User: What surface does this minibinder cover on its target, a NifU family protein from Actinomycetes?

Target: MSGQQIVLEELERALETIRPRLRGHAGDMTAEIAAPGVVAVTFEGACETCPAMAVTYAGLVRTELLAVAGVQTVKASQVHASGRSLNRIAKALGGRVVDVESPAPEAQRS

Starting binder: SRRRRKLRRLLDRIFRRAREKGLTLAFGVSEEQVYRIFEDIAESGDPEAASLAHALVAALFGDPDLASEEEFRDIFAD

Predicted structure:
Amino acid sequence: MSGQQIVLEELERALETIRPRLRGHAGDMTAEIAAPGVVAVTFEGACETCPAMAVTYAGLVRTELLAVAGVQTVKASQVHASGRSLNRIAKALGGRVVDVESPAPEAQRS
Amino acid sequence: SRRRRKLRRLLDRIFRRAREKGLTLAFGVSEEQVYRIFEDIAESGDPEAASLAHALVAALFGDPDLASEEEFRDIFAD
């Protein structure tokens, strides 16, 4: 049983914040709830092959989606940069870092 | 340092070219913050530093052609 459900209104609002900021790459993205607490992101258009994908993901998309109530994990199979590099990007841009090796203990939650 | 000086010259060129193309910075960062970000990447020792720097140019300015990964690699190789 999930004690936290993703708040769909907050998710849509986050996407409304994210999408205009992708326009510099003539790209778009979709997001879907892949499992309880898990959002999967798919980049579309020019963003699919653009060198900016890892930065855009770590610095904008993942960071904004992690702020949505109920979102615990964000996944993007198209992003191939190492977790350490993604965290460096996130930190540099004022965003959120995530655990690289394994999930945090449940005691940490957030 | 010589690396920092070369990096700032490259960034100055990038900003000039971005202005000529009417590009604006993404992520709500200031020009000063951009210089600091790239200087931190240059000093990081990250084996992916040049690739990250180029990805940052593409993301921050919206144009990956403002600089190449090789230009960053040459600066960072010192």

Reply: It covers a mostly helical, hydrophobic patch, including target Pro51, Ala52, Val55, Leu60 and Leu93, and a polar edge formed by target Ser82, Ser85 and Arg88. Binder Phe27 and the binder's third helix lie against the patch, while its loop residues Asp46 and Glu48 meet the edge. All structures and binding changes here are computed, with no measurement to confirm them. Each variant is compared with the template, the best design up to that point.

User: With isoleucine in place of Glu48, would the complex be more or less stable?

Reply: Less stable, by prediction. The glutamate hydrogen-bonds to target Ser82 and Ser85, which an isoleucine side chain cannot do. That may explain the loss, though the variant cannot be placed reliably.

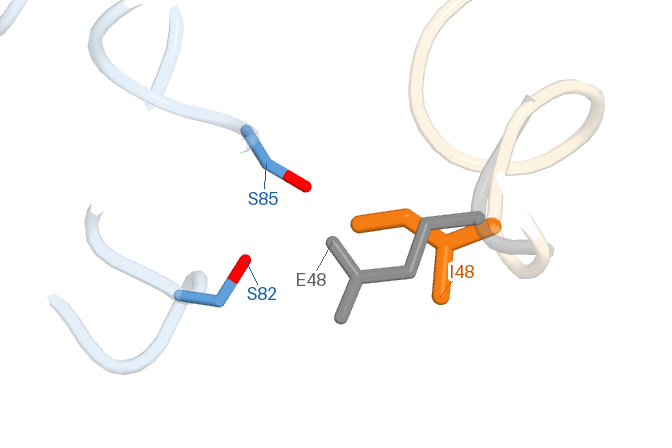
Isoleucine (orange) in place of binder Glu48 (gray), overlaid on the template's pose, with target Ser82 and Ser85 in blue. These views use one predicted model apiece and draw its polar contacts as dashes; some don't hold up in repeat predictions, and the text doesn't count them.

User: Is binding gained or reduced with glycine in place of Ala59?

Reply: Gained, in the prediction, and this becomes the template. The alanine, in the third helix, rests against target Ala52 and Val55. Glycine only grazes them, but binder Ala58 now also reaches target Pro51. Removing the methyl group may let the helix settle closer.

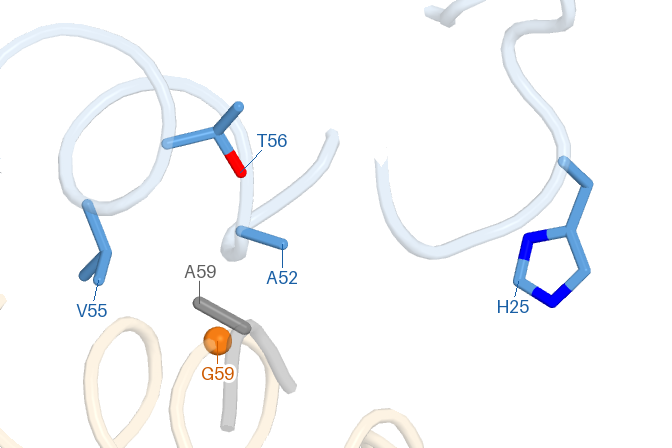
Glycine in place of binder Ala59, with target Ala52, Val55 and Thr56.

User: Which way, if any, would tryptophan in place of Ala58 move binding?

Reply: Downward, as modelled. The small alanine fits against target Pro51 and Ala52, where a bulky indole probably lacks room. No dependable pose emerges to check that.

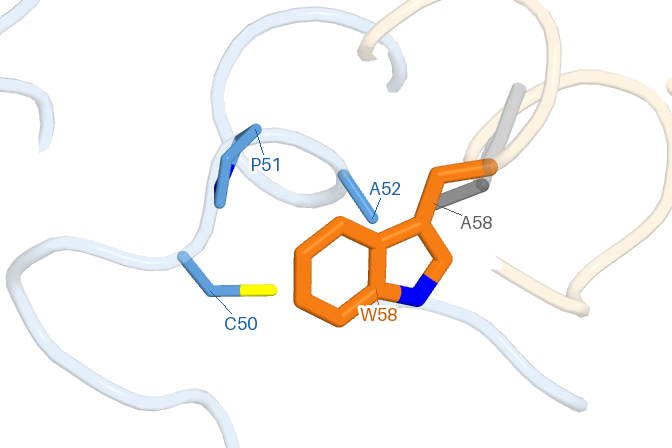
Tryptophan in place of binder Ala58, with target Cys50, Pro51 and Ala52.

User: Would glutamate in place of Asp46 make the complex more or less stable?

Reply: About equally stable, by prediction, so the template keeps aspartate. In this template the aspartate hydrogen-bonds to target Ser85, whereas glutamate forms a salt bridge with target Arg84. The charge is preserved, and one polar contact seems to offset the other.

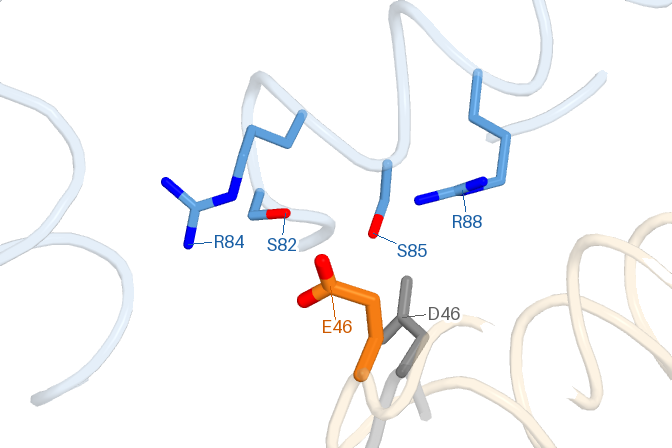
Glutamate in place of binder Asp46, with target Arg84, Ser85 and Arg88.

User: Is binding gained or reduced with arginine in place of Gln33?

Reply: A gain is predicted, and the substitution joins the template. The glutamine, in the second helix, has no lasting contact with the target. Arginine hydrogen-bonds to the backbone of target Ala92, so its longer reach plausibly adds an anchor.

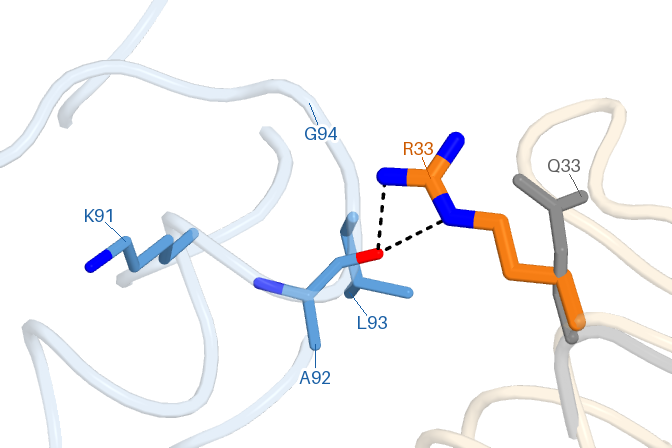
Arginine in place of binder Gln33, with target Lys91, Ala92 and Leu93.

User: In what direction, if any, does isoleucine in place of Leu52 move binding?

Reply: Upward, as computed, and it is carried forward. This third-helix position keeps touching target Ser85 but trades target Ile89 for Arg88. Branching nearer the backbone may fit better, though the contacts alone don't explain the gain.

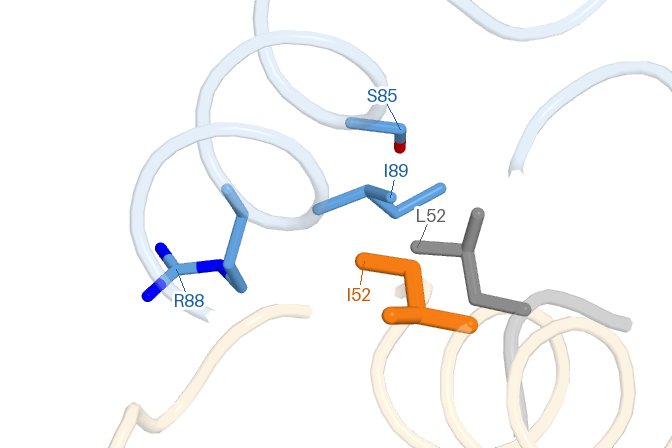
Isoleucine in place of binder Leu52, with target Ser85, Arg88 and Ile89.

User: With methionine in place of Phe27, is the complex more or less stable?

Reply: Much less stable, by prediction. From its loop, the ring lies across target Val55, Gly59, Leu60 and Leu93. Methionine retains only Leu60, and binder Glu48 loses its hydrogen bond to target Ser82. A flexible chain apparently cannot cover the patch as the flat ring does.

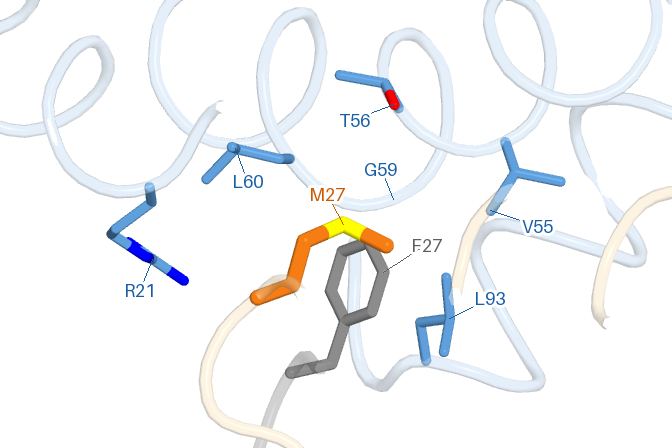
Methionine in place of binder Phe27, with target Val55, Gly59, Leu60 and Leu93.

User: Is binding gained or reduced with tyrosine in place of the binder's Gly59?

Reply: Greatly reduced, as modelled. Tyrosine presses against target Val55 and Thr56, but binder Phe27 leaves target Val55 and Leu93 and picks up Arg21. Target Arg88 also loses binder Ile52 and meets binder Ser44. The added bulk seems to win local contact by displacing the surrounding interface.

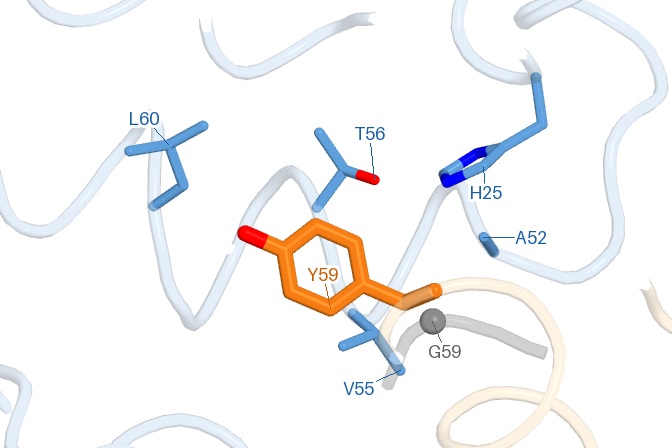
Tyrosine in place of binder Gly59, with target Ala52, Val55 and Thr56.

User: Which way, if any, would arginine in place of Glu48 shift binding?

Reply: Sharply downward, by prediction. Arginine still hydrogen-bonds to target Ser82 and Ser85, so the contacts don't account for it. One possibility is that a positive charge is unwelcome near target Arg84 and Arg88.

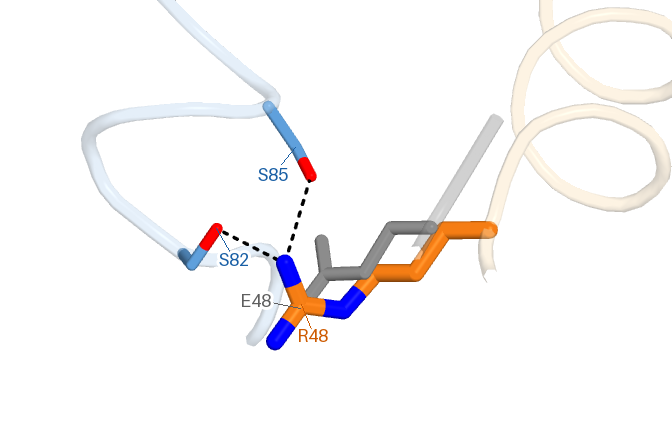
Arginine in place of binder Glu48, with target Ser82 and Ser85.

User: Would phenylalanine in place of Glu48 leave the complex more or less stable?

Reply: Far less stable, as computed. The hydrogen bonds to target Ser82 and Ser85 disappear, and the ring merely brushes Ser85. A nonpolar side chain seems a poor partner for these hydroxyl groups.

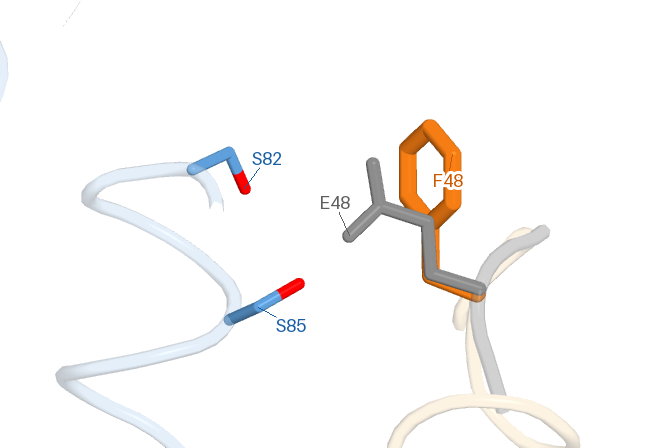
Phenylalanine in place of binder Glu48, with target Ser82 and Ser85.

User: Does tyrosine in place of Glu48 increase or reduce binding?

Reply: A large reduction is predicted. Tyrosine gives up the serine hydrogen bonds and lies against target His80 and Ala81. Binder Asp46 takes over target Ser82 and Ser85 but loses its packing and salt bridge with target Arg88. Binder Ile52 gains target Ile89, while binder Phe27 loses target Leu60. The new contacts apparently fail to compensate.

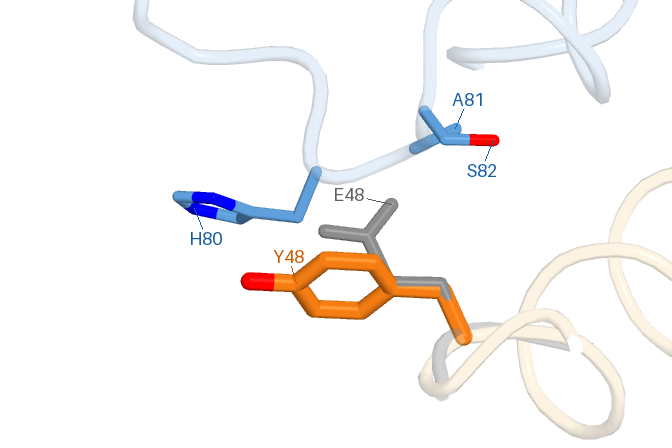
Tyrosine in place of binder Glu48, with the template overlaid on the variant's pose, beside target His80, Ala81 and Ser82.

User: In what direction, if any, would tyrosine in place of Leu56 move binding?

Reply: Steeply downward, as modelled. This third-helix leucine nestles against target Val55 and Leu93. A larger ring bearing a hydroxyl may not suit that hydrophobic spot, but the variant's placement is uncertain.

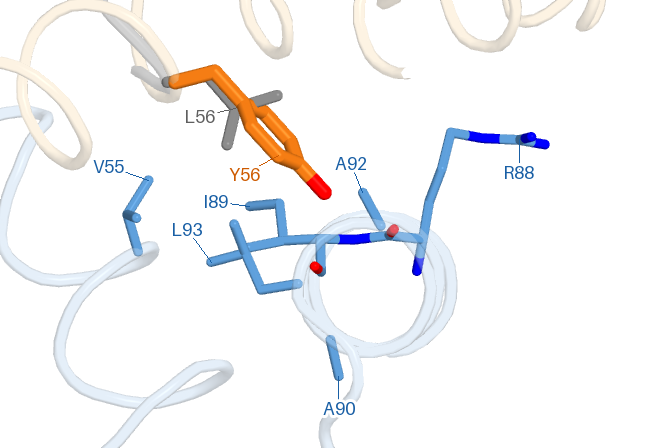
Tyrosine in place of binder Leu56, overlaid on the template's pose, with target Val55, Ile89 and Leu93.

User: With leucine in place of the binder's Gly59, is the complex more or less stable?

Reply: It is expected to be much less stable. Glycine just skims target Ala52 and Val55, and leucine yields no trustworthy pose. Since even alanine fares worse than glycine, crowding is the likely cause.

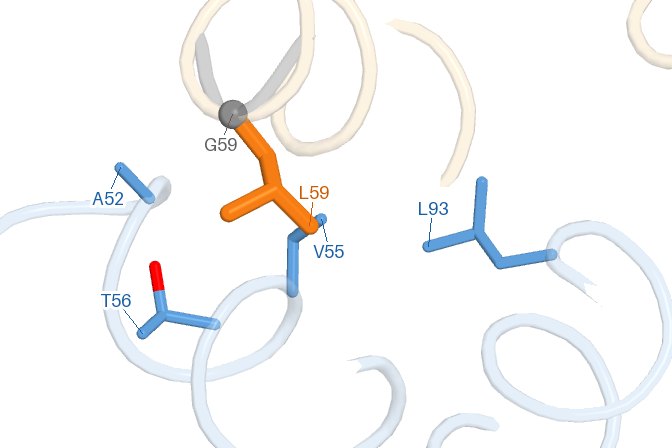
Leucine in place of binder Gly59, overlaid on the template's pose, with target Ala52, Val55 and Thr56.

User: Is binding gained or reduced with asparagine in place of Asp46?

Reply: Greatly reduced, by prediction. In the current template, the aspartate lies against target Arg88 and forms a salt bridge with it. Asparagine keeps the packing without the bridge, and binder Phe27 slips off target Gly59. The side chains are similar in size, which points to charge as the cause.

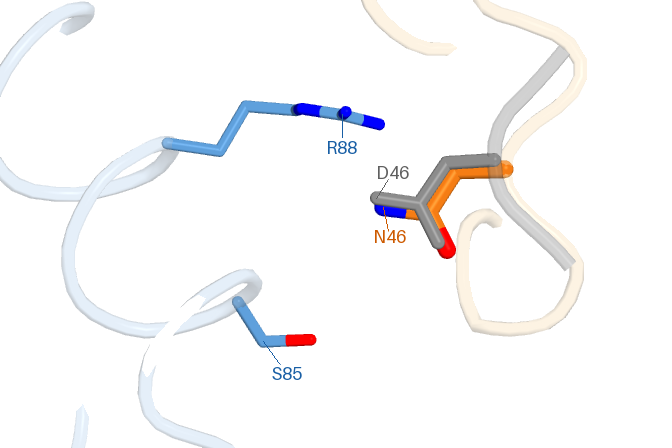
Asparagine in place of binder Asp46, with target Ser85 and Arg88.

User: Which way, if any, does glutamine in place of Asp46 move binding?

Reply: Far downward, as computed. Glutamine touches target Arg84 and hydrogen-bonds to target Arg88, but the salt bridge goes, and binder Phe27 again loses target Gly59. Glutamate's tolerance in an earlier template suggests that charge matters more than length.

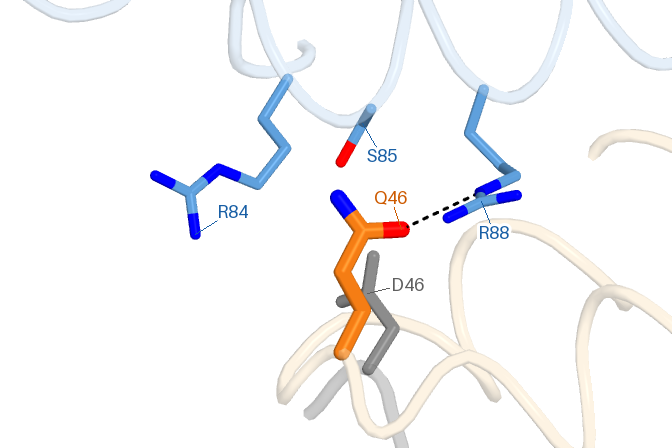
Glutamine in place of binder Asp46, with target Arg84, Ser85 and Arg88.

User: Would leucine in place of Phe27 make the complex more or less stable?

Reply: Less stable, in the prediction. Like methionine, leucine holds target Leu60 but loses target Val55, Gly59 and Leu93. Hydrophobicity seems insufficient without the ring's breadth.

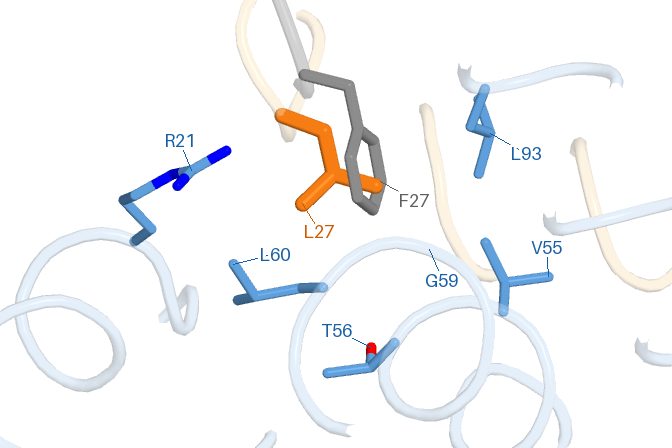
Leucine in place of binder Phe27, with target Val55, Gly59, Leu60 and Leu93.

User: Is binding gained or reduced with tryptophan in place of the binder's Gly59?

Reply: Heavily reduced, as modelled. No reliable arrangement emerges, so the new contacts are unknown. The space beside target Ala52 and Val55 is probably too narrow for an indole.

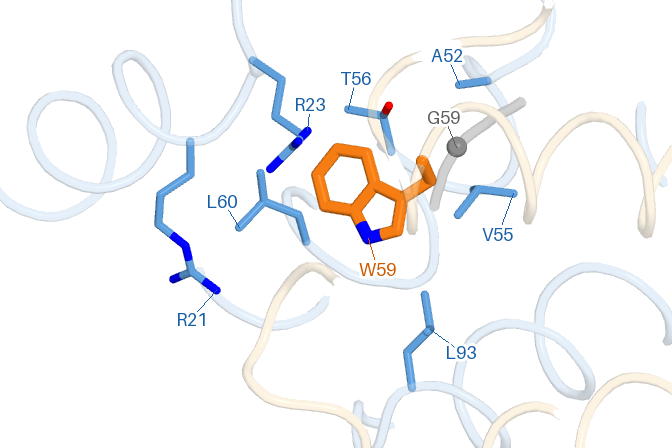
Tryptophan in place of binder Gly59, with target Ala52, Val55 and Thr56.

User: Which design is best overall?

Reply: The one with glycine in place of Ala59, arginine in place of Gln33 and isoleucine in place of Leu52. It is predicted to bind far better than the starting binder, with moderate confidence in its modelled interface.

Its sequence: SRRRRKLRRLLDRIFRRAREKGLTLAFGVSEERVYRIFEDIAESGDPEAASIAHALVAGLFGDPDLASEEEFRDIFAD

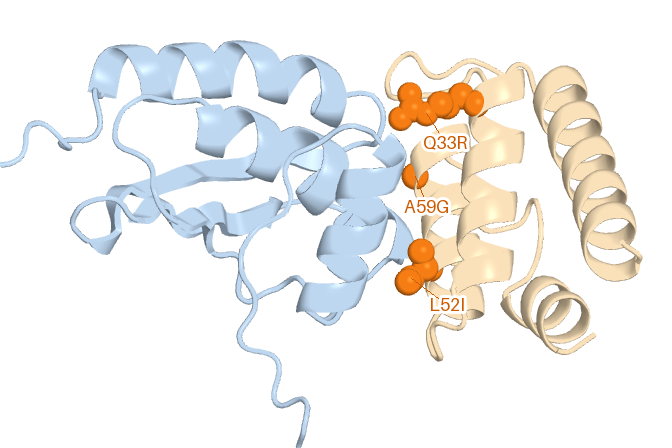
The whole final complex, with the target pale blue, the binder pale orange and the side chains that differ from the start as orange spheres.

User: What does this target want from a binder?

Reply: The predictions favor a close fit over the hydrophobic patch, with a broad aromatic ring at binder position 27 and leucine at 56, both against target Val55 and Leu93. Where the third helix passes target Pro51 and Ala52, they favor small residues, alanine at binder position 58 and glycine at 59.

At the polar edge, they favor acidic side chains at binder positions 46 and 48, facing the target's arginines and serines. Binder Ile52 beside target Ser85 and Arg88, and binder Arg33 reaching the backbone of target Ala92, each improve predicted binding.

In the binder, they argue against bulk at 58 or 59, tyrosine at 56, trading the ring at 27 for methionine or leucine, and giving up the negative charge at 46 or 48.